# Fitting a nanobody to a bacterial peptidase

The starting design is a 116-residue nanobody that sits against a largely helical patch of a bacterial peptidase, using both its loops and its framework. All structures and binding outcomes here come from computation, not measurement.

The target sequence: MIQSFQHKGLRLFFENEDTAKLPAAHTNRIRNILTRLEFAKSLEDIGTPGSRLHSLSGKLKGFYAVNVSGNWRIIFRFEHGNAYDVDYLDYH

The starting nanobody: QLQLVESGGGLVQAGGSLRLSCTASGSVRFMGWFRQGPGKEREFVAVIYWISGSTYYVDSVKGRFTISRDNAKNTLYLQMNSLKSEDTAVYYCAAKRFGELEDYYWGKGTRVTVSS

The predicted pose of the binder on its target:
């Protein structure tokens, strides 16, 4: 289950289907990713072909990332079926 | 309080079909199905978002199960085709409401038994 967000626009979208703080072109892709995070038991359940699920390093050590579009990523911490600090950012 | 009432469980031969139903007493953000097989943990099966109609399935049921809704009846369906013995479980309806961070609302479950 998703337990926390760092991104207020993602939280509003997840809780209320409010898209006002998100790019309209990314909404369906974001919903698919958030749904996988909500129902995943393990990281295997989150990764799909083309999502490029991978761990991050440096300042973001302990996070995983999946692609949304272009350089835009959803990043999260994941432990025992729970997702934490879910964020949406431009990452190179 | 949101109430969820399942029906449609039963005994079916492998390769057969069943349709489960779940009626909700109020508005939902999404509804879905979980199942718990003998000696197993409860696992996710499928979900539908009520407004958008977007669906998501666990890989093991893709192509065999179809989740759908009837907005007028406030009712969730799960059409289960090509049933296998590993699909034997108690199936639970689950939902979340808008603006909530609470746990799922749960039905009491409906039993599905697939015999060879």
């Amino acid at each position: 289950m998703i337990q926390s967000f760092q991104h207020k626009g993602l939280r509003l979208f997840f809780e209320n289907e409010d898209t006002a703080k998100l790019p309209a072109a990314h909404t369906n892709r974001i919903r698919n990713i958030l749904t996988r995070l909500e129902f995943a038991k393990s990281l295997e359940d989150i990764g799909t072909p083309g999502s490029r699920l991978h761990s991050l390093s440096g300042k973001l050590k302990g996070f995983y990332a999946v692609n949304v579009s272009g350089n835009w990523r959803i990043i999260f911490r994941f432990e025992h079926g729970n997702a934490y600090d879910v964020d949406y950012l431009d990452y190179h | 309080q949101l109430q969820l009432v399942e029906s449609g469980g039963g005994l079916v031969q492998a390769g057969g079909s069943l349709r489960l139903s779940c009626t909700a007493s109020g508005s939902v953000r999404f509804m879905g199905w979980f199942r718990q097989g003998p000696g197993k943990e409860r696992e996710f099966v499928a979900v539908i978002y009520w407004i958008s109609g977007s669906t998501y399935y666990v890989d093991s049921v893709k192509g065999r199960f179809t989740i759908s809704r009837d907005n007028a009846k406030n009712t969730l369906y799960l059409q289960m085709n090509s049933l296998k013995s590993e699909d034997t479980a108690v199936y639970y309806c689950a939902a979340k409401r808008f603006g909530e961070l609470e746990d799922y609302y749960w039905g009491k479950g409906t039993r599905v038994t697939v015999s060879s």

Residues are numbered sequentially along each chain, not by an antibody scheme. The binder's Phe30, Phe34, Phe44, Val47 and Tyr104 gather around the target's Phe39. Nearby, binder Tyr49 and Tyr56 hydrogen-bond to target Thr35 and Arg36, respectively, and binder Lys96 forms a salt bridge with target Glu38. The binder's Arg29, Phe98, Gly99 and Leu101 meet a second stretch of the target, Phe14 to Asn16.

Each round mutates the current lead, the best design so far, and is judged against it.

## The helix around target Thr35

Round 1 changes tyrosine 49 to serine, and our model estimates that binding falls sharply. The tyrosine lies against target Arg31 and Thr35, while the mutant cannot be placed reliably on the target. Serine keeps a hydroxyl, but probably lacks the reach and surface to stand in for the ring.

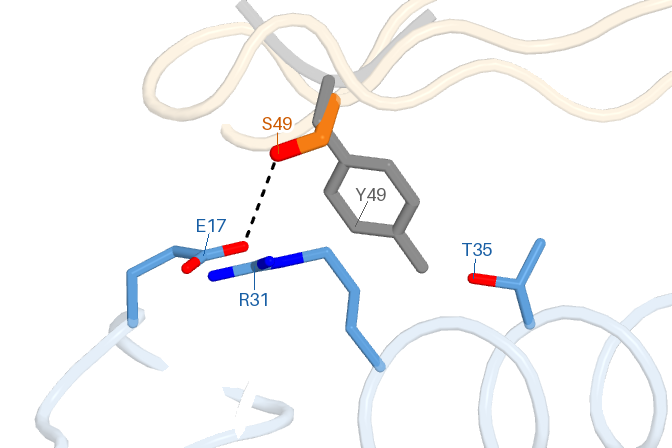
Tyrosine 49 to serine, with the old side chain in gray, the new one in orange, and target Glu17, Arg31 and Thr35 in blue. The close-ups each come from a single predicted structure, whose polar contacts are dashed; the description keeps to bonds found in a majority of the models.

Round 2 tries tyrosine 56 to leucine with lysine 96 to tyrosine; binding drops steeply, per the model. Leucine cannot make Tyr56's hydrogen bond to target Arg36, and tyrosine lacks the charge that pairs Lys96 with target Glu38. No dependable arrangement of the complex emerges, and either mutation could be responsible.

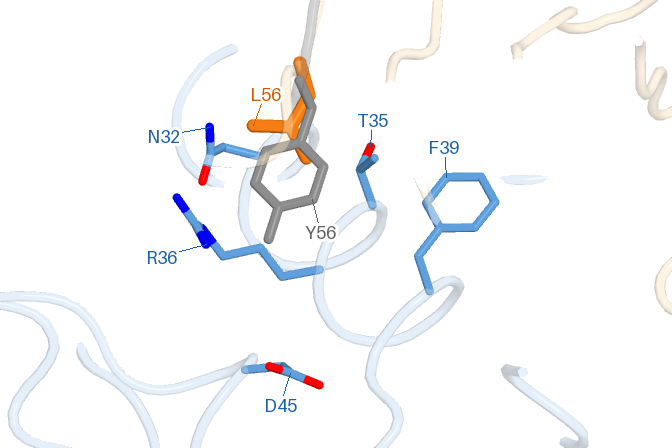
Tyrosine 56 to leucine, near target Thr35, Arg36 and Phe39.

## Around target Phe14 and Glu15

Round 3, arginine 29 to glycine with phenylalanine 30 to aspartate: a large predicted impairment. The pair removes the side chain that hydrogen-bonds to the backbone of target Phe14 and puts a charge where a ring meets target Phe39. The model cannot settle on a placement, and the starting design remains the current lead.

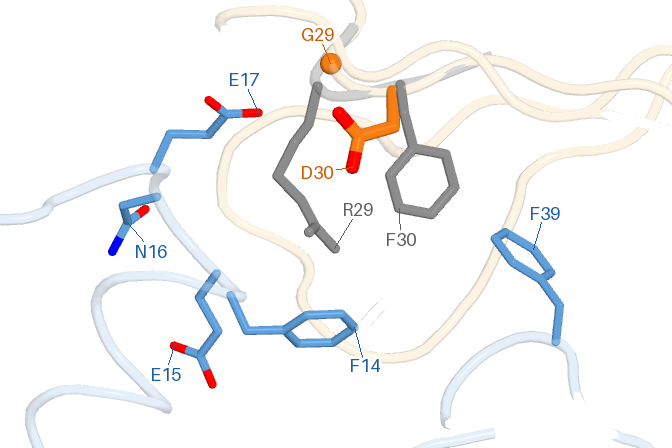
Arginine 29 to glycine and phenylalanine 30 to aspartate, overlaid on the earlier design's pose beside target Phe14, Glu15 and Phe39.

Round 4 changes arginine 29 to valine, which our model estimates boosts binding. Valine gives up the hydrogen bond to target Phe14 but still rests on Glu15. Meanwhile, binder Phe30 reaches target Phe14, and target Glu17 gains contact with binder Tyr49 and a backbone hydrogen bond from binder Trp50. A compact side chain may let the neighboring loops settle closer. This becomes the current lead.

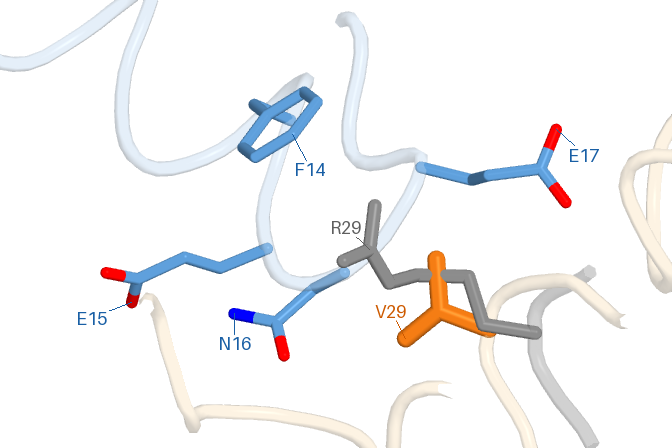
Arginine 29 to valine, beside target Phe14 through Glu17.

## From target Arg31 to Phe39

Round 5 tries tyrosine 49 to tryptophan; binding rises, per the model. Tryptophan preserves the hydrogen bond to target Thr35 and the contacts with Glu17 and Arg31, and extends to the target's Phe13 and Phe14. The added aromatic packing plausibly outweighs the loss of a hydrogen bond between binder Ser54 and target Arg31. Trp49 joins Val29 in the current lead.

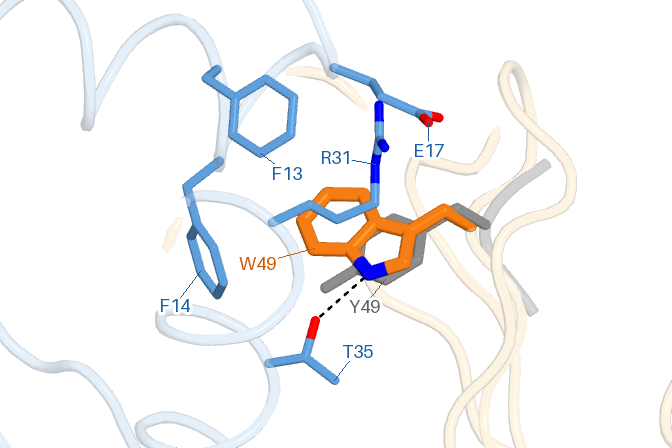
Tyrosine 49 to tryptophan, among target Phe13, Phe14, Glu17, Arg31 and Thr35.

Round 6, tyrosine 56 to tryptophan with aspartate 103 to glycine: a predicted setback. The larger ring still lies on target Thr35 and Arg36 and adds Phe39, but loses the hydrogen bond to Arg36. Position 103 only grazes target Met1 either way. The missing bond is a reasonable suspect, though glycine could also loosen its loop.

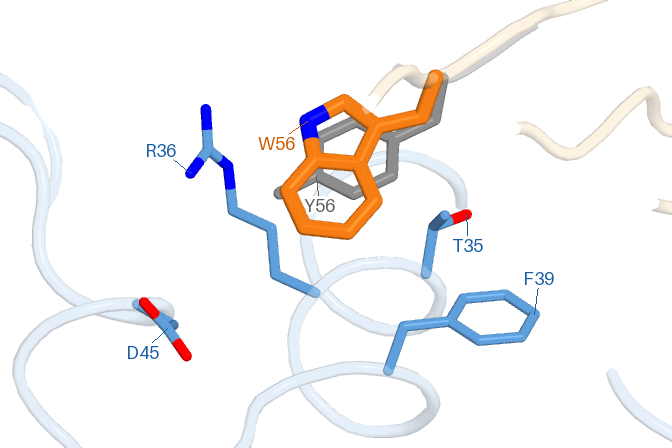
Tyrosine 56 to tryptophan, with target Thr35, Arg36, Phe39 and Asp45.

Round 7 changes serine 54 to alanine, and our model estimates that binding is about the same. Both residues touch target Arg31. The serine's hydrogen bond to it has already gone in round 5, which may be why the hydroxyl is dispensable. The current lead keeps serine.

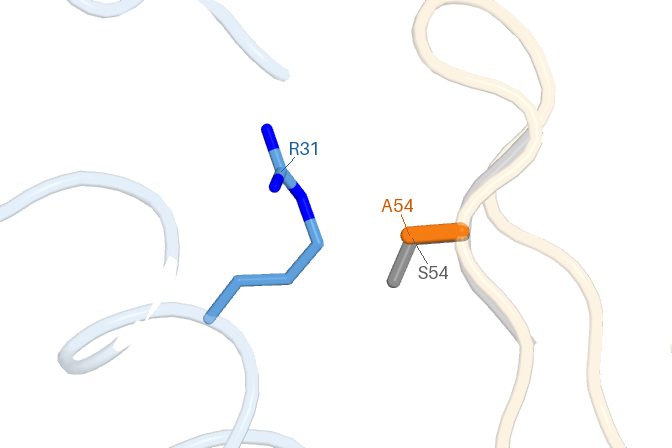
Serine 54 to alanine, next to target Arg31.

Round 8 tries valine 47 to tryptophan with phenylalanine 98 to serine; modelled binding drops a long way. Trp47 still meets target Phe39, but binder Tyr104 loses that residue, and binder Tyr56 loses its hydrogen bond to target Arg36. Ser98 only skims target Glu15 and Asn16, where phenylalanine rested on Asn16. Crowding around Phe39 is plausible, although neither mutation is tested alone.

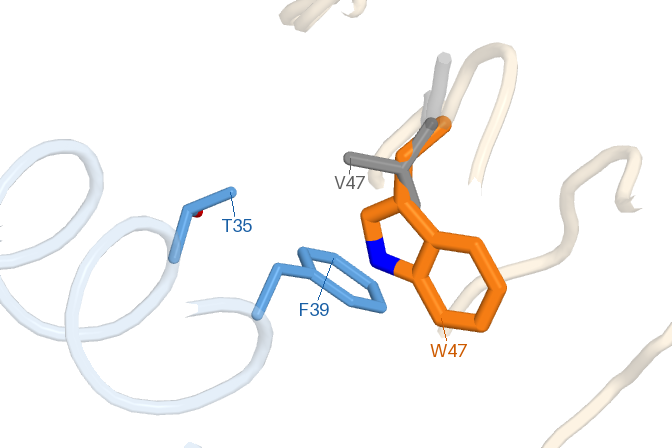
Valine 47 to tryptophan, near target Thr35 and Phe39.

## The loops around target Glu17

Round 9, tryptophan 50 to tyrosine: a predicted impairment. Both residues hydrogen-bond through their backbone to target Glu17, so the contacts do not explain the difference.

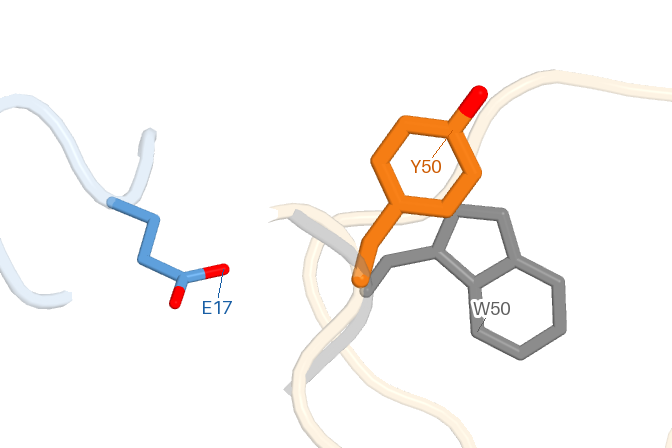
Tryptophan 50 to tyrosine, beside target Glu17.

Round 10 changes phenylalanine 98 to methionine and leucine 101 to isoleucine, and our model estimates no real change in binding. Methionine keeps the contact with target Asn16, while isoleucine keeps target Phe5, Phe14 and Glu15 and adds Arg11. Binder Lys96 also regains its salt bridge to target Glu38, absent in the current lead. The extra contacts bring no evident benefit, and neither mutation is kept.

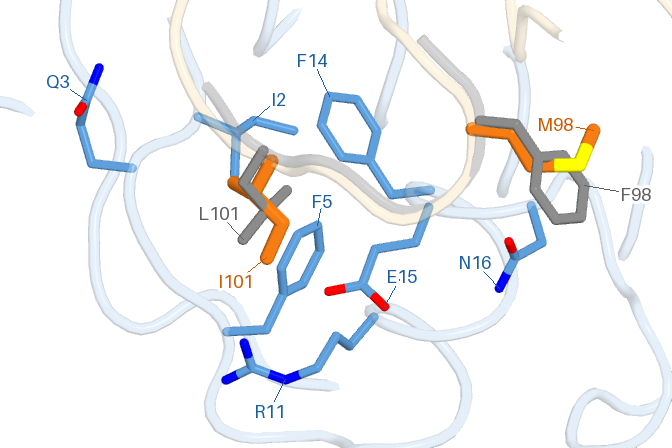
Leucine 101 to isoleucine and phenylalanine 98 to methionine, with target Phe5, Arg11, Phe14, Glu15 and Asn16.

Round 11 tries serine 52 to arginine with aspartate 103 to threonine; binding drops, per the model. The serine's side chain hydrogen-bonds to both Glu17 and Arg31 of the target. Arginine keeps only the backbone bond to Glu17 and brings its positive charge up against Arg31, which is probably unfavorable. Thr103 loses a glancing contact with target Met1 and may share the blame.

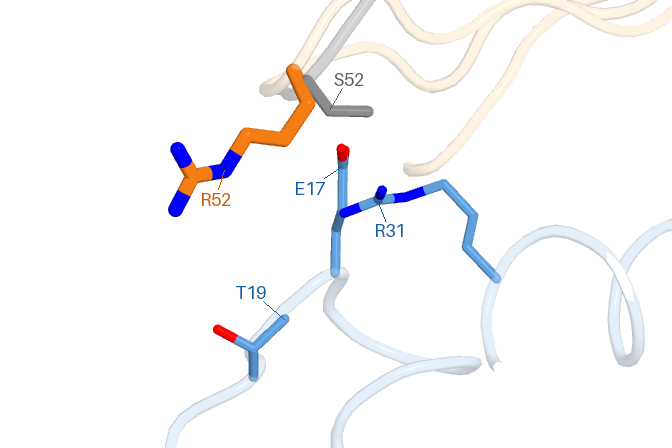
Serine 52 to arginine, among target Glu17, Thr19 and Arg31.

Round 12, serine 52 to lysine: a predicted loss of binding. Lysine leans on target Arg31 and retains the backbone bond to Glu17, but both side-chain hydrogen bonds disappear. With no second mutation involved, this suggests that a small hydroxyl suits the space between these opposite charges better than a long, positive side chain.

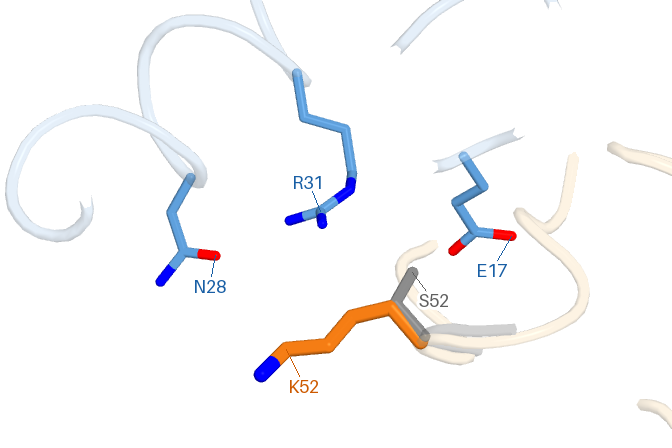
Serine 52 to lysine, among target Glu17, Asn28 and Arg31.

## Along target Phe14 to Glu17

Round 13 changes valine 29 to isoleucine, which our model estimates diminishes binding. Both sit against target Glu15 and Asn16. The contacts show no cause, though the extra carbon may fit less comfortably.

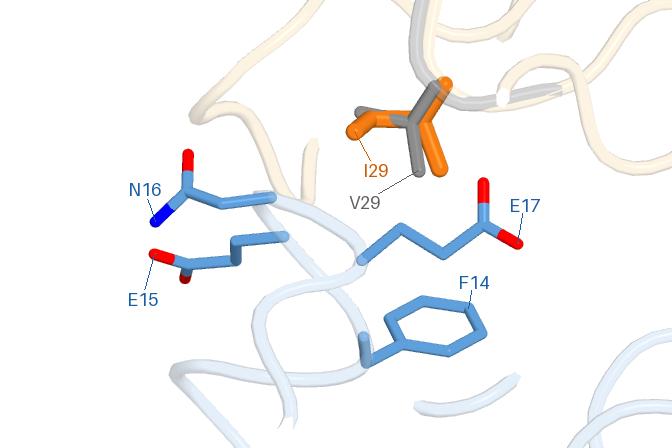
Valine 29 to isoleucine, beside target Phe14 through Glu17.

Round 14 tries valine 29 to tyrosine with phenylalanine 30 to methionine; computed binding falls sharply. Tyrosine adds packing and a hydrogen bond at target Phe14, and methionine keeps phenylalanine's partners, target Phe14 and Phe39. Nothing in those contacts accounts for the fall. Bulk at position 29, the lost ring at 30, or both may be responsible.

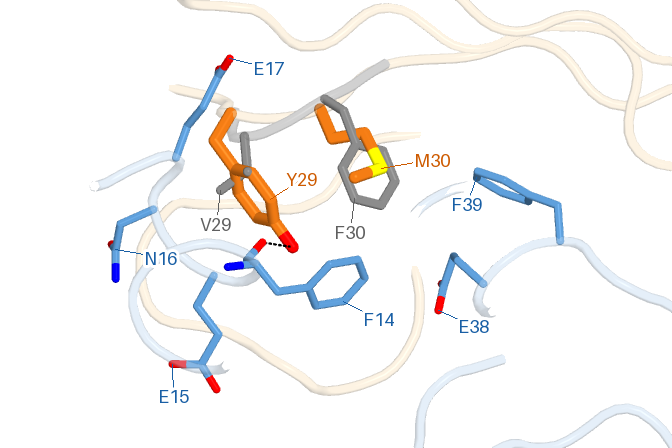
Valine 29 to tyrosine and phenylalanine 30 to methionine, with target Phe14, Glu15, Asn16 and Phe39.

Round 15, leucine 101 to tyrosine: a predicted wash. Like isoleucine earlier, tyrosine covers target Phe5, Phe14 and Glu15 and also reaches Arg11. This site seems to accept a range of sizable, mostly hydrophobic side chains. Leucine stays in the current lead.

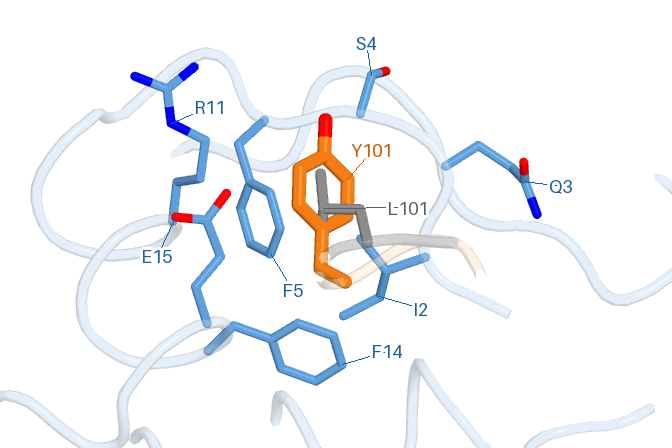
Leucine 101 to tyrosine, near target Phe5, Arg11, Phe14 and Glu15.

Round 16 changes valine 29 to methionine, and our model estimates weaker binding. Methionine holds on to target Glu15 but trades Asn16 for Phe14, and binder Lys96 again pairs with target Glu38. Taken with the arginine and isoleucine results, this points to valine's compact shape as its advantage.

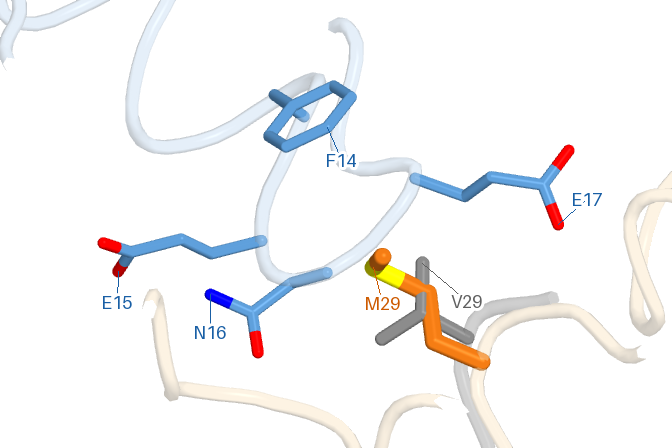
Valine 29 to methionine, alongside target Phe14 through Glu17.

Round 17 tries tryptophan 50 to arginine; binding drops heavily, per the model. The backbone bond to target Glu17 survives, but arginine forms no salt bridge with it. Farther away, binder Gly99 loses its hydrogen bonds to target Glu15 and Asn16, and binder Val29 leaves Asn16. The tryptophan may help hold the neighboring loops in position.

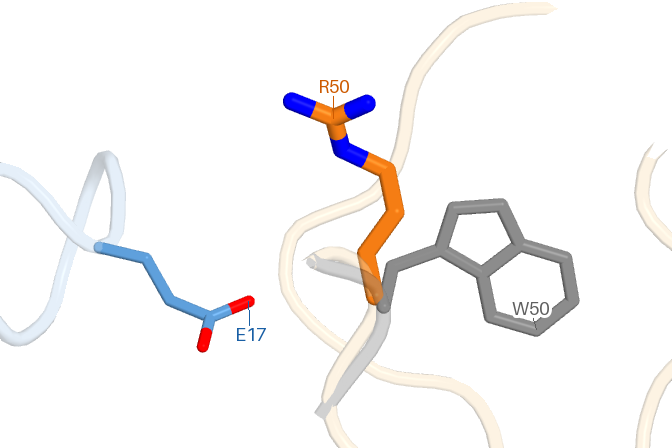
Tryptophan 50 to arginine, next to target Glu17.

## The target's N-terminus and Asn16

Round 18, phenylalanine 98 to proline with glutamate 102 to threonine: a predicted improvement. Proline only brushes target Glu15 and Asn16, giving up the ring's firmer contact with Asn16. Threonine settles against target Met1 and Gln3, where glutamate had no consistent partner, and binder Leu101 trades target Glu15 for Gln3. Proline may stiffen the loop while threonine supplies packing, but their effects cannot be separated. Both are carried forward.

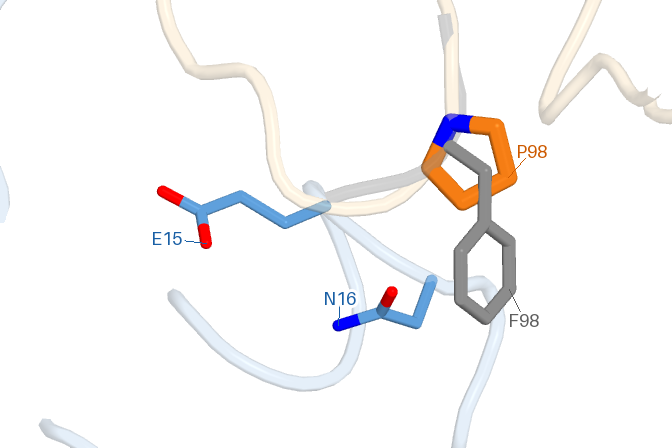
Phenylalanine 98 to proline, beside target Glu15 and Asn16.

## The whole interface

The best design carries four mutations: arginine 29 to valine, tyrosine 49 to tryptophan, phenylalanine 98 to proline and glutamate 102 to threonine. It is predicted to bind far better than the starting nanobody, and the model is confident in its interface.

The final sequence: QLQLVESGGGLVQAGGSLRLSCTASGSVVFMGWFRQGPGKEREFVAVIWWISGSTYYVDSVKGRFTISRDNAKNTLYLQMNSLKSEDTAVYYCAAKRPGELTDYYWGKGTRVTVSS

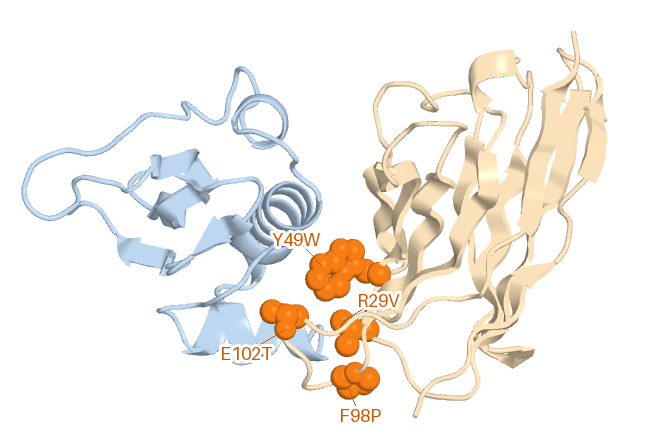
The final complex, with the target in pale blue, the binder in pale orange and the side chains that differ from the start as orange spheres.

The predictions favor a binder that covers the target's exposed phenylalanines with hydrophobic side chains. Binder Phe30, Phe34, Phe44 and Val47 surround target Phe39, while binder Phe30, Trp49, Lys96 and Leu101 cover target Phe14. Position 49 does best with a large aromatic that can also hydrogen-bond to target Thr35, and position 29 with a compact valine.

They also favor keeping the polar anchors. The backbone of binder residues 50 to 52 holds target Glu17, with tryptophan preferred at 50 and a small serine at 52 bridging to target Arg31. Binder Gly99 bonds through its backbone to target Glu15 and Asn16, and binder Tyr56 and Tyr104 bond to target Arg36 and Glu38, respectively. Toward the target's N-terminus, the binder's Pro98 and Thr102 are favored as a pair, while its positions 54 and 101 appear more forgiving.

In the binder, the predictions argue against serine at 49, side chains larger than valine at 29, tyrosine or arginine at 50, and long positive residues at 52. Replacing Phe30 or Tyr56, or enlarging Val47, also looks risky, though that evidence comes only from paired mutations.